# Minibinder variants against Paenibacillus elgii RNA polymerase

The target is RNA polymerase from Paenibacillus elgii, possibly a single domain of it.

Target sequence: MREEVIKAQKGDKEAFISLIRQIEQWLYNVSRSILPNDEDCADAAQEAIVKAYKGLHALKDPNLFSTWLIRILINECNKIWNTKRKYVSGAAAEQSYSMEGYEEKLEIREAVEKLEQPLKVVVVLYYFEDLPVKQIAEILELPEGTIKSRLNRARTSLSQMFTNPLERNIDYGY

Starting binder sequence: HKSREELLREAVAEALRIARRLYGDVPDRDVPDIIAIVTLFVAGLGRPTERQLERIVRKIVEQ

Structure prediction before any mutation:
């Protein structure tokens, strides 16, 4: 991957396309973990790729390509989430309330959606992408202590949301 | 949707079986965390692989 990054930095478009093909499913999976629908995930991934193409020449260390790209993706995810939250607080929020009868099948989904975005991001990077706290701190440009604090808060919030309805009388056969 | 709930139950059961295989009894304090993190995974990404569940379990139990 390092060699392809260097070629792409020098304007080799085929090298850049090869890099994107290697990682596009990964970008989509990360965005899908954070954003609620496929269209937004595709938009975030597409914008991250466009920004990577325009900014790749400024990447000082080619070994940091993946870390650098996932930071761009998370910023795009946050932009989309903030925009959708703004629309929901407007006129569209009132129409959402007319969807009665679906709340019981969405309890788990609603709890996931209510998790604060900064907490969800660290859970995805730590548990799903298997990144160490130090690397997450570098990606998000935050102290490691902040990452650890967010992970603890996320686990507590999620456990409280899901344990009450699922754990009370559940036998998972283990 | 029933398939989502069934998928979640299967994923959680598989995660707990993995935890039992790796560590013996599953610590009571870790069960809520396993359920919560697997639930988030299923909500976003659907059915996890055994390897993905093992990663989640290890990060919860060995932290």

All structures and changes in binding described here are computed predictions, not measurements.

## Helix 3 and the target's aromatic patch

The first design changes the starting binder by R20->K/K59->H, and the result is a large predicted loss. In the starting complex, binder K59 on helix 3 hydrogen-bonds to the backbone of target Y126 and L131, lies against Y126, Y127 and D130, and forms a salt bridge with D130. Binder R20, on helix 1, rests on target Y174. The variant cannot be placed reliably on the target, so its contacts are unknown. Histidine is shorter than lysine and mostly uncharged, which makes it the likelier cause, though the two changes are not separated.

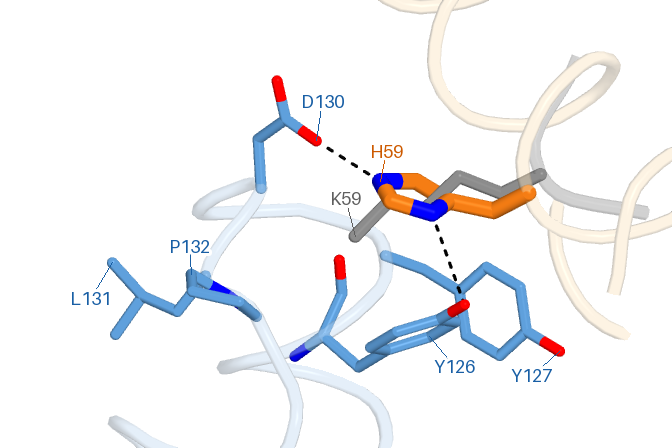
Binder change K59->H near target Y126, Y127, D130 and L131, with the old side chain in gray, the new one in orange and target residues in blue. Dashes in these pictures mark polar contacts in a single prediction; only those that persist from model to model count as bonds in the text.

R4->Y/I56->V, also made on the starting binder, is predicted to destabilize the complex. Binder R4 has no lasting contact with the target, while I56 sits against target F128. No dependable arrangement emerges for the variant. Valine is one carbon smaller than isoleucine and may cover the ring less well, but an effect of the new tyrosine cannot be excluded.

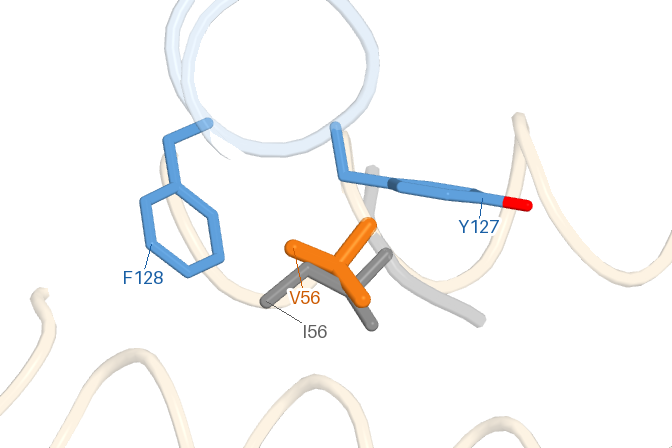
Binder change I56->V beside target Y127 and F128.

## Along helix 2

With V31->T/T39->A, predicted binding stays about the same. Binder T39 lies against target I108 and F162, and alanine keeps only F162. Binder V31 just grazes target Y174, and threonine there finds no regular partner. The hydroxyl at position 39 therefore seems dispensable in this setting. Neither change is kept.

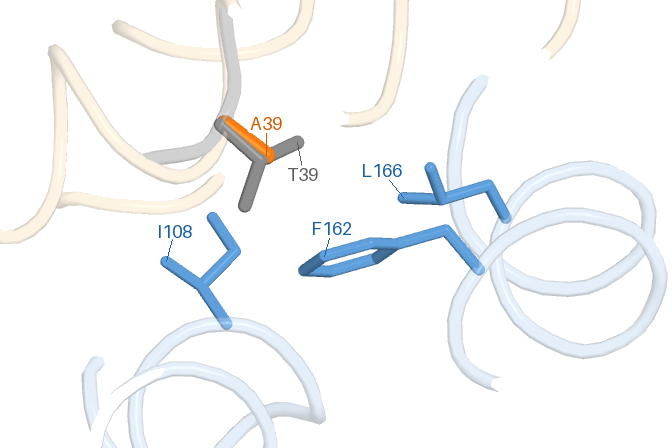
Binder change T39->A with target I108, F162 and L166.

The design V31->D/I35->V is expected to make little difference. Binder D31 gives up the faint contact with target Y174, and V35 only brushes target F162, whereas isoleucine rests on Y172. Elsewhere, binder L16 and R20 leave target Y174, while binder Q63 gains a hydrogen bond to target Y127 and packing against R155. These shifts may offset one another, or the contacts with the target's C-terminal tail may count for little.

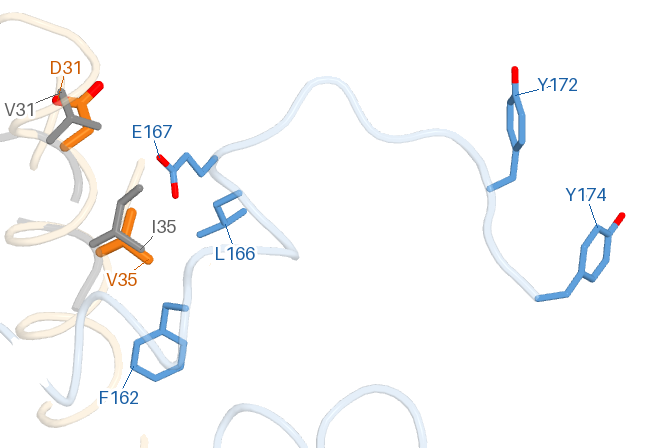
Binder changes V31->D/I35->V with target F162, Y172 and Y174 among the residues drawn.

F41->Y/Q63->H brings neither a predicted gain nor a loss. At binder position 41, tyrosine meets target F128 as phenylalanine does, as might be expected from their shared ring. At the binder's C-terminus, Q63 hydrogen-bonds to target R155 and histidine makes no persistent contact, which suggests that this bond is a minor one. The starting binder remains the best design so far.

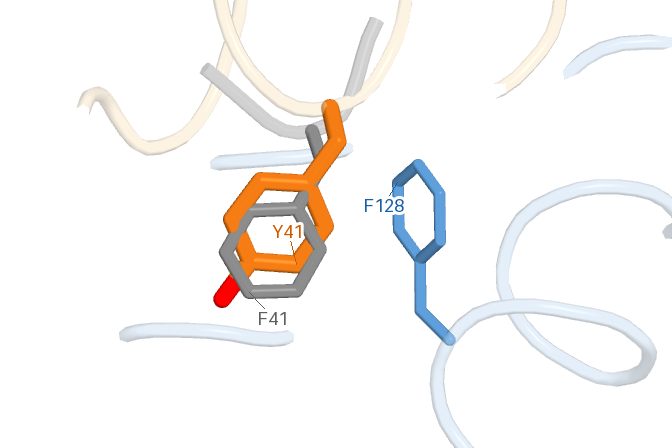
Binder change F41->Y next to target F128.

The pair L16->S/I37->L is expected to hurt. Beforehand, binder L16 lies against target Y172 and Y174, and binder I37 against target Y127. Afterwards, the binder's position is too uncertain to read contacts from. Serine removes hydrophobic surface from helix 1 and is less suited to a helix, while leucine branches differently from isoleucine and may fit the tyrosine less well. Either could be responsible.

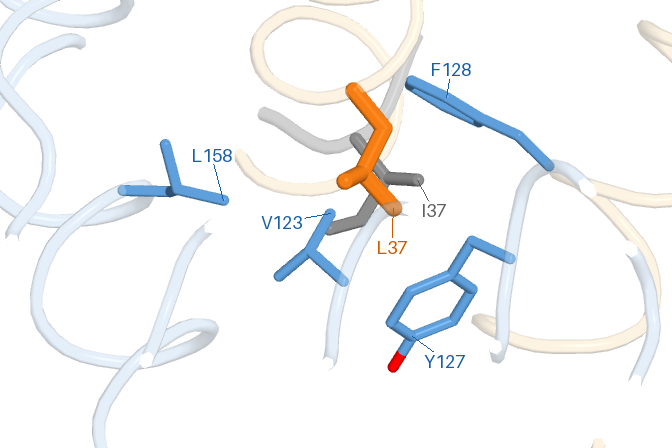
Binder change I37->L among target V123, Y127, F128 and L158.

## Around target D130 and R155

A large predicted loss follows from D33->T/K59->M. Both original binder residues form salt bridges, D33 with target R155 and K59 with target D130, and both replacements are neutral. Methionine approximates lysine's length but cannot donate hydrogen bonds to the backbone of target Y126 and L131. Losing these polar interactions is a plausible cause, although the variant yields no trustworthy structure of the complex to check.

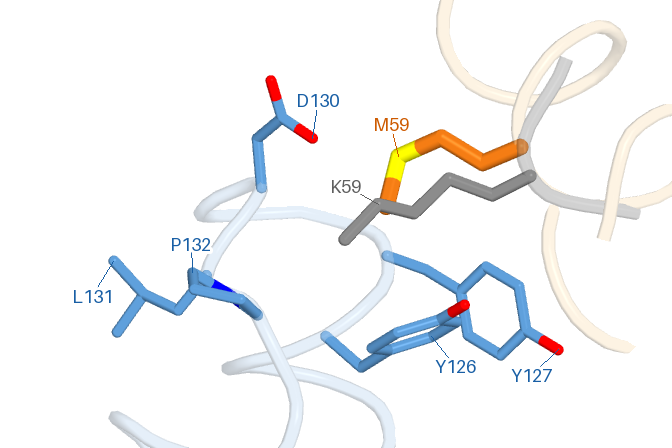
Binder change K59->M with target Y126, Y127, D130 and L131.

V31->F/K59->R is predicted to destabilize the complex, leaving the starting binder as the best design so far. Again the placement is unresolved. Arginine keeps the positive charge, perhaps explaining why the loss is smaller than in the histidine and methionine designs, but its broad, flat tip may not fit where lysine meets the target backbone. The bulky phenylalanine at binder position 31, where valine skims target Y174, could also contribute.

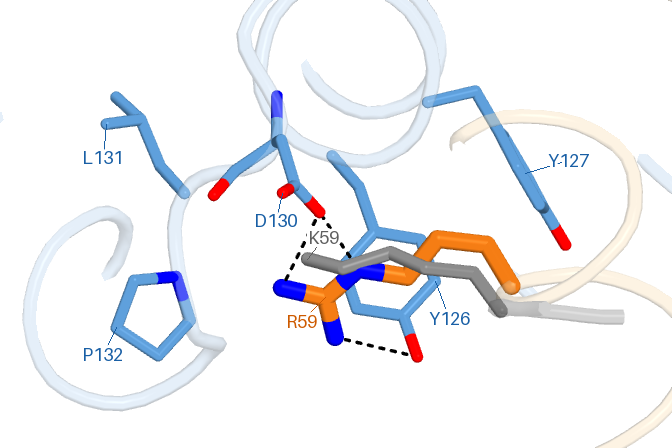
Binder change K59->R with target Y126, Y127, D130 and L131.

## The ends of helix 2 and the adjoining helix 3

The design P32->N/L45->R gives a large predicted gain and becomes the best design so far. Binder L45 lies against target N29 and R32, a polar setting for a hydrocarbon side chain. Arginine instead forms a salt bridge with target E129, hydrogen-bonds to target S33 and rests against F128. At the other end of the helix, binder P32 lightly touches target S159 and T163, and asparagine keeps only the touch on S159.

The whole binder also shifts: its T39 moves from target F162 to V112, and its L16 leaves target Y174. Arginine's match to a site that is both aromatic and acidic is the most visible explanation, but replacing a proline may also alter the start of helix 2. Both changes are carried forward.

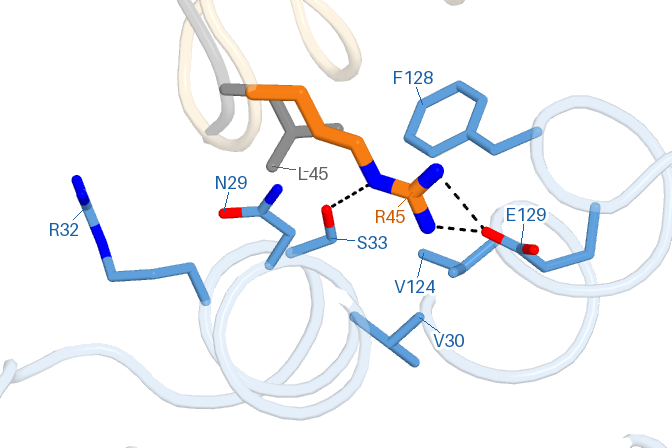
Binder change L45->R with target N29, R32, S33, F128 and E129.

On this new background, D33->F/F41->L leaves predicted binding essentially unchanged and is not kept. Binder D33 now lies against target R155 without a salt bridge, and phenylalanine spreads across target Y127, R155 and L158. Binder L41 still reaches target F128. New contacts appear elsewhere, including a salt bridge from binder D28 to target R168, but binder L40, I56 and K59 lose their links to target V123, F128 and L131, respectively. The additions and losses may roughly cancel.

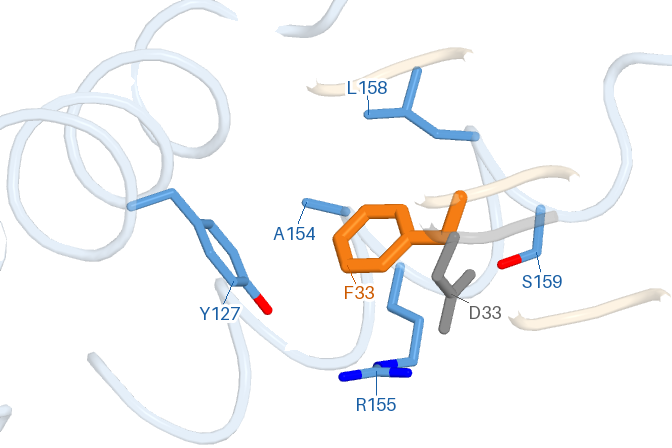
Binder change D33->F with target Y127, R155 and L158.

For I35->T/I60->M, the outcome is a predicted loss. Binder I35 only skims target I108 and E167, whereas threonine settles against F162. Binder M60 keeps isoleucine's contact with target Y127 and adds R155, which also gains a salt bridge from binder D30. These added contacts do not explain the loss. Threonine's polarity and weaker helix preference, or methionine's flexibility, are possible costs.

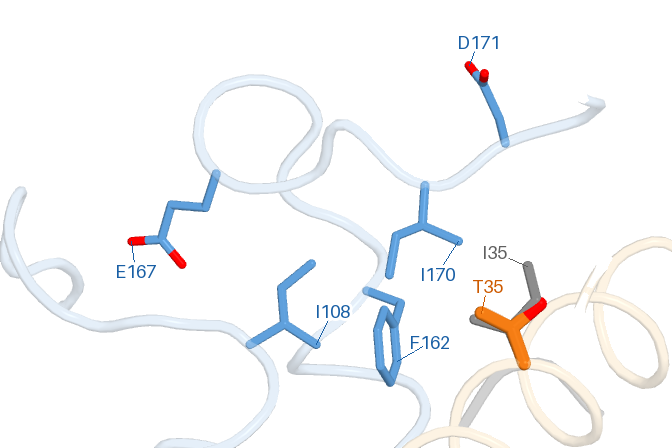
Binder change I35->T with target I108, F162 and E167.

N32->H/R55->Y is expected to hurt binding. Binder H32 lies against target E167 and hydrogen-bonds to it, where asparagine merely grazes S159. On helix 3, binder R55 packs and forms a salt bridge with target D130, which tyrosine hardly reaches. The lost charge pair may outweigh the new hydrogen bond. The best design so far still carries only P32->N/L45->R.

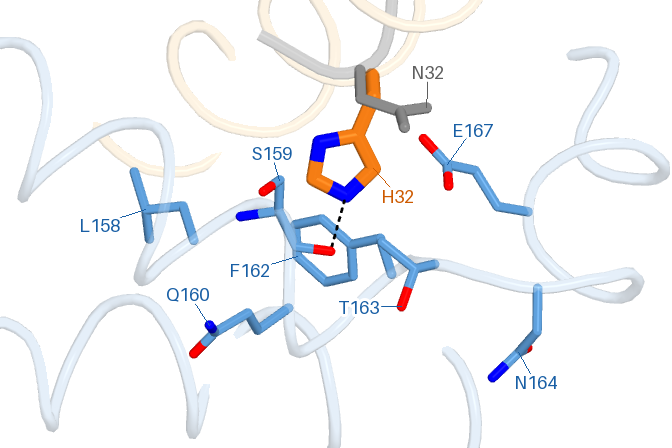
Binder change N32->H with target S159, T163 and E167.

## The target's hydrophobic surface and tail

A36->G, made alone, is predicted to stabilize the complex and is carried forward. Binder A36 sits against target L158 and F162, which glycine scarcely touches. Meanwhile binder N32 and I35 both come to rest on target T163, binder L16 returns to target Y174, and binder T39 leaves target V112. Glycine usually costs a helix some stability, so one reading is that removing the methyl group lets the neighbouring residues seat well enough to repay that cost.

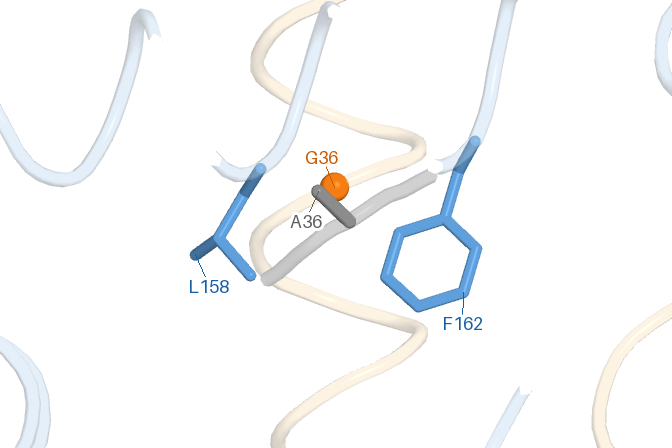
Binder change A36->G opposite target L158 and F162.

Adding L8->A/L40->M is expected to help, and this becomes the best design so far. Binder L40 is surrounded by target V112, V123, F128 and L158. Methionine keeps all of them and extends to K120, and binder I35 gains contact with target F162. On helix 1, binder A8 retains only a trace of leucine's contact with target I108. A longer, unbranched side chain may follow the hydrophobic pocket more closely, though the room freed at position 8 could matter too.

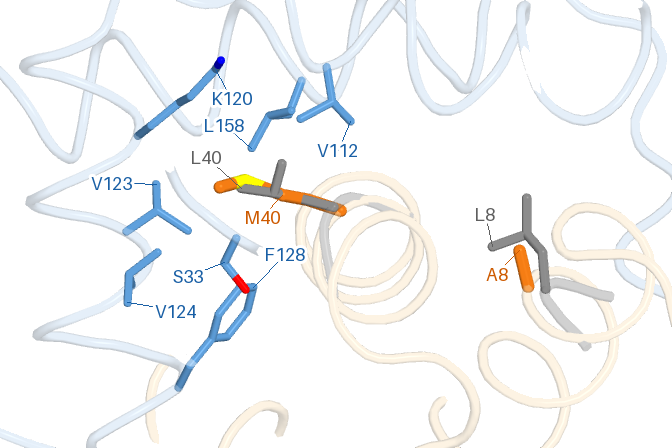
Binder changes L8->A/L40->M with target V112, K120, V123, F128 and L158.

T39->F/R55->D is predicted to be about neutral and is not adopted. Binder F39 meets target I108 and F162, just as threonine does. Binder R55 here lies against target D130 and hydrogen-bonds to the backbone of F128, whereas aspartate puts a like charge beside D130. Binder K59 also loses its bond to target L131, and binder E5 approaches the similarly charged target E167. In return, binder R9 forms a salt bridge with target E167 and binder R20 bonds to the backbone of target G173. These gains, or the larger ring at position 39, may mask a cost at position 55.

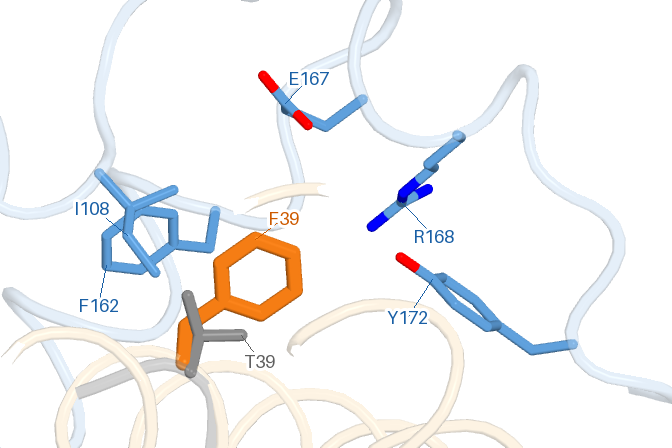
Binder change T39->F with target I108, F162, E167 and Y172.

The single change V31->K has no appreciable predicted effect and is not kept. Binder V31 rests on target Y174 in the best design so far, while lysine finds no stable partner. The backbone hydrogen bond from binder G44 to target R32 also disappears. Neither contact appears essential, in keeping with the neutral designs that place threonine or aspartate at position 31.

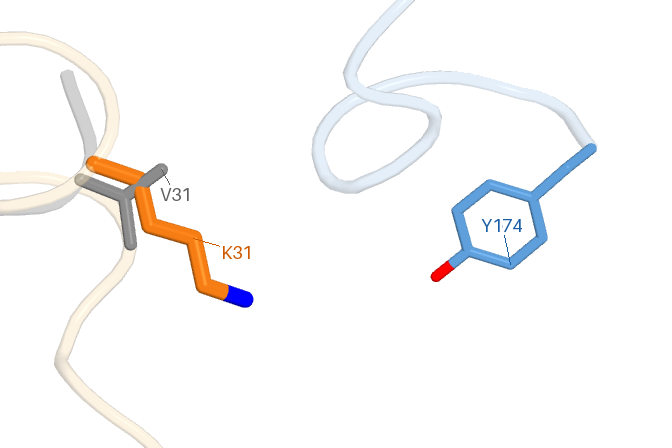
Binder change V31->K near target Y174.

## The whole interface

The best design overall carries L8->A/P32->N/A36->G/L40->M/L45->R. It shows a large predicted gain over the starting binder, and its interface is modelled with confidence.

Final binder sequence: HKSREELAREAVAEALRIARRLYGDVPDRDVNDIIGIVTMFVAGRGRPTERQLERIVRKIVEQ

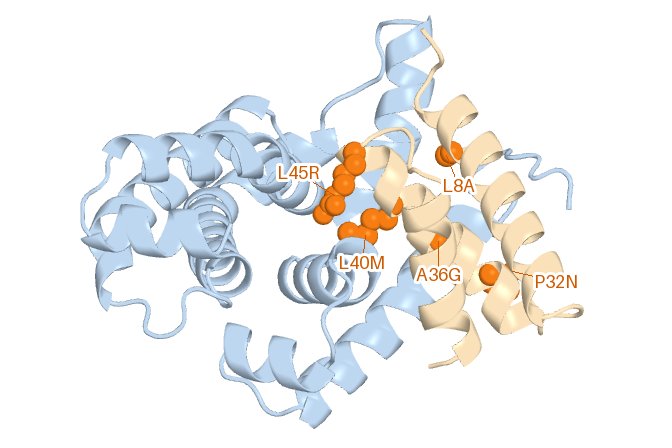
The whole final complex, with the target in pale blue, the binder in pale orange and the side chains that differ from the start as orange spheres.

The predictions favor a binder whose helix 2 presents a hydrophobic middle, flanked by charged contacts. At binder position 40 they favor methionine, tested together with A8, reaching among target V112, K120, V123, F128 and L158. At position 36, facing target L158 and F162, they prefer glycine to alanine, the only gain traced to a single change. Binder I37, F41, I56 and I60 cover target Y127 and F128. Tyrosine and leucine at position 41 both appear in neutral designs, but the isoleucines are best retained, since each paired change that replaces one of these three gives a predicted loss.

Around that centre, the predictions favor positive side chains facing target E129 and D130. These are arginine at binder position 45, introduced together with N32, and lysine at position 59, where it also reaches the target backbone. Arginine at position 55 is a reasonable choice on more mixed evidence. Binder positions 31, 39 and 63 appear more permissive.

The predictions argue most strongly against replacing binder K59, as the designs with histidine, methionine or arginine there all fare worse, although each has a second change. They also suggest caution with small polar residues in place of binder L16 or I35, and with judging a change by its added contacts alone.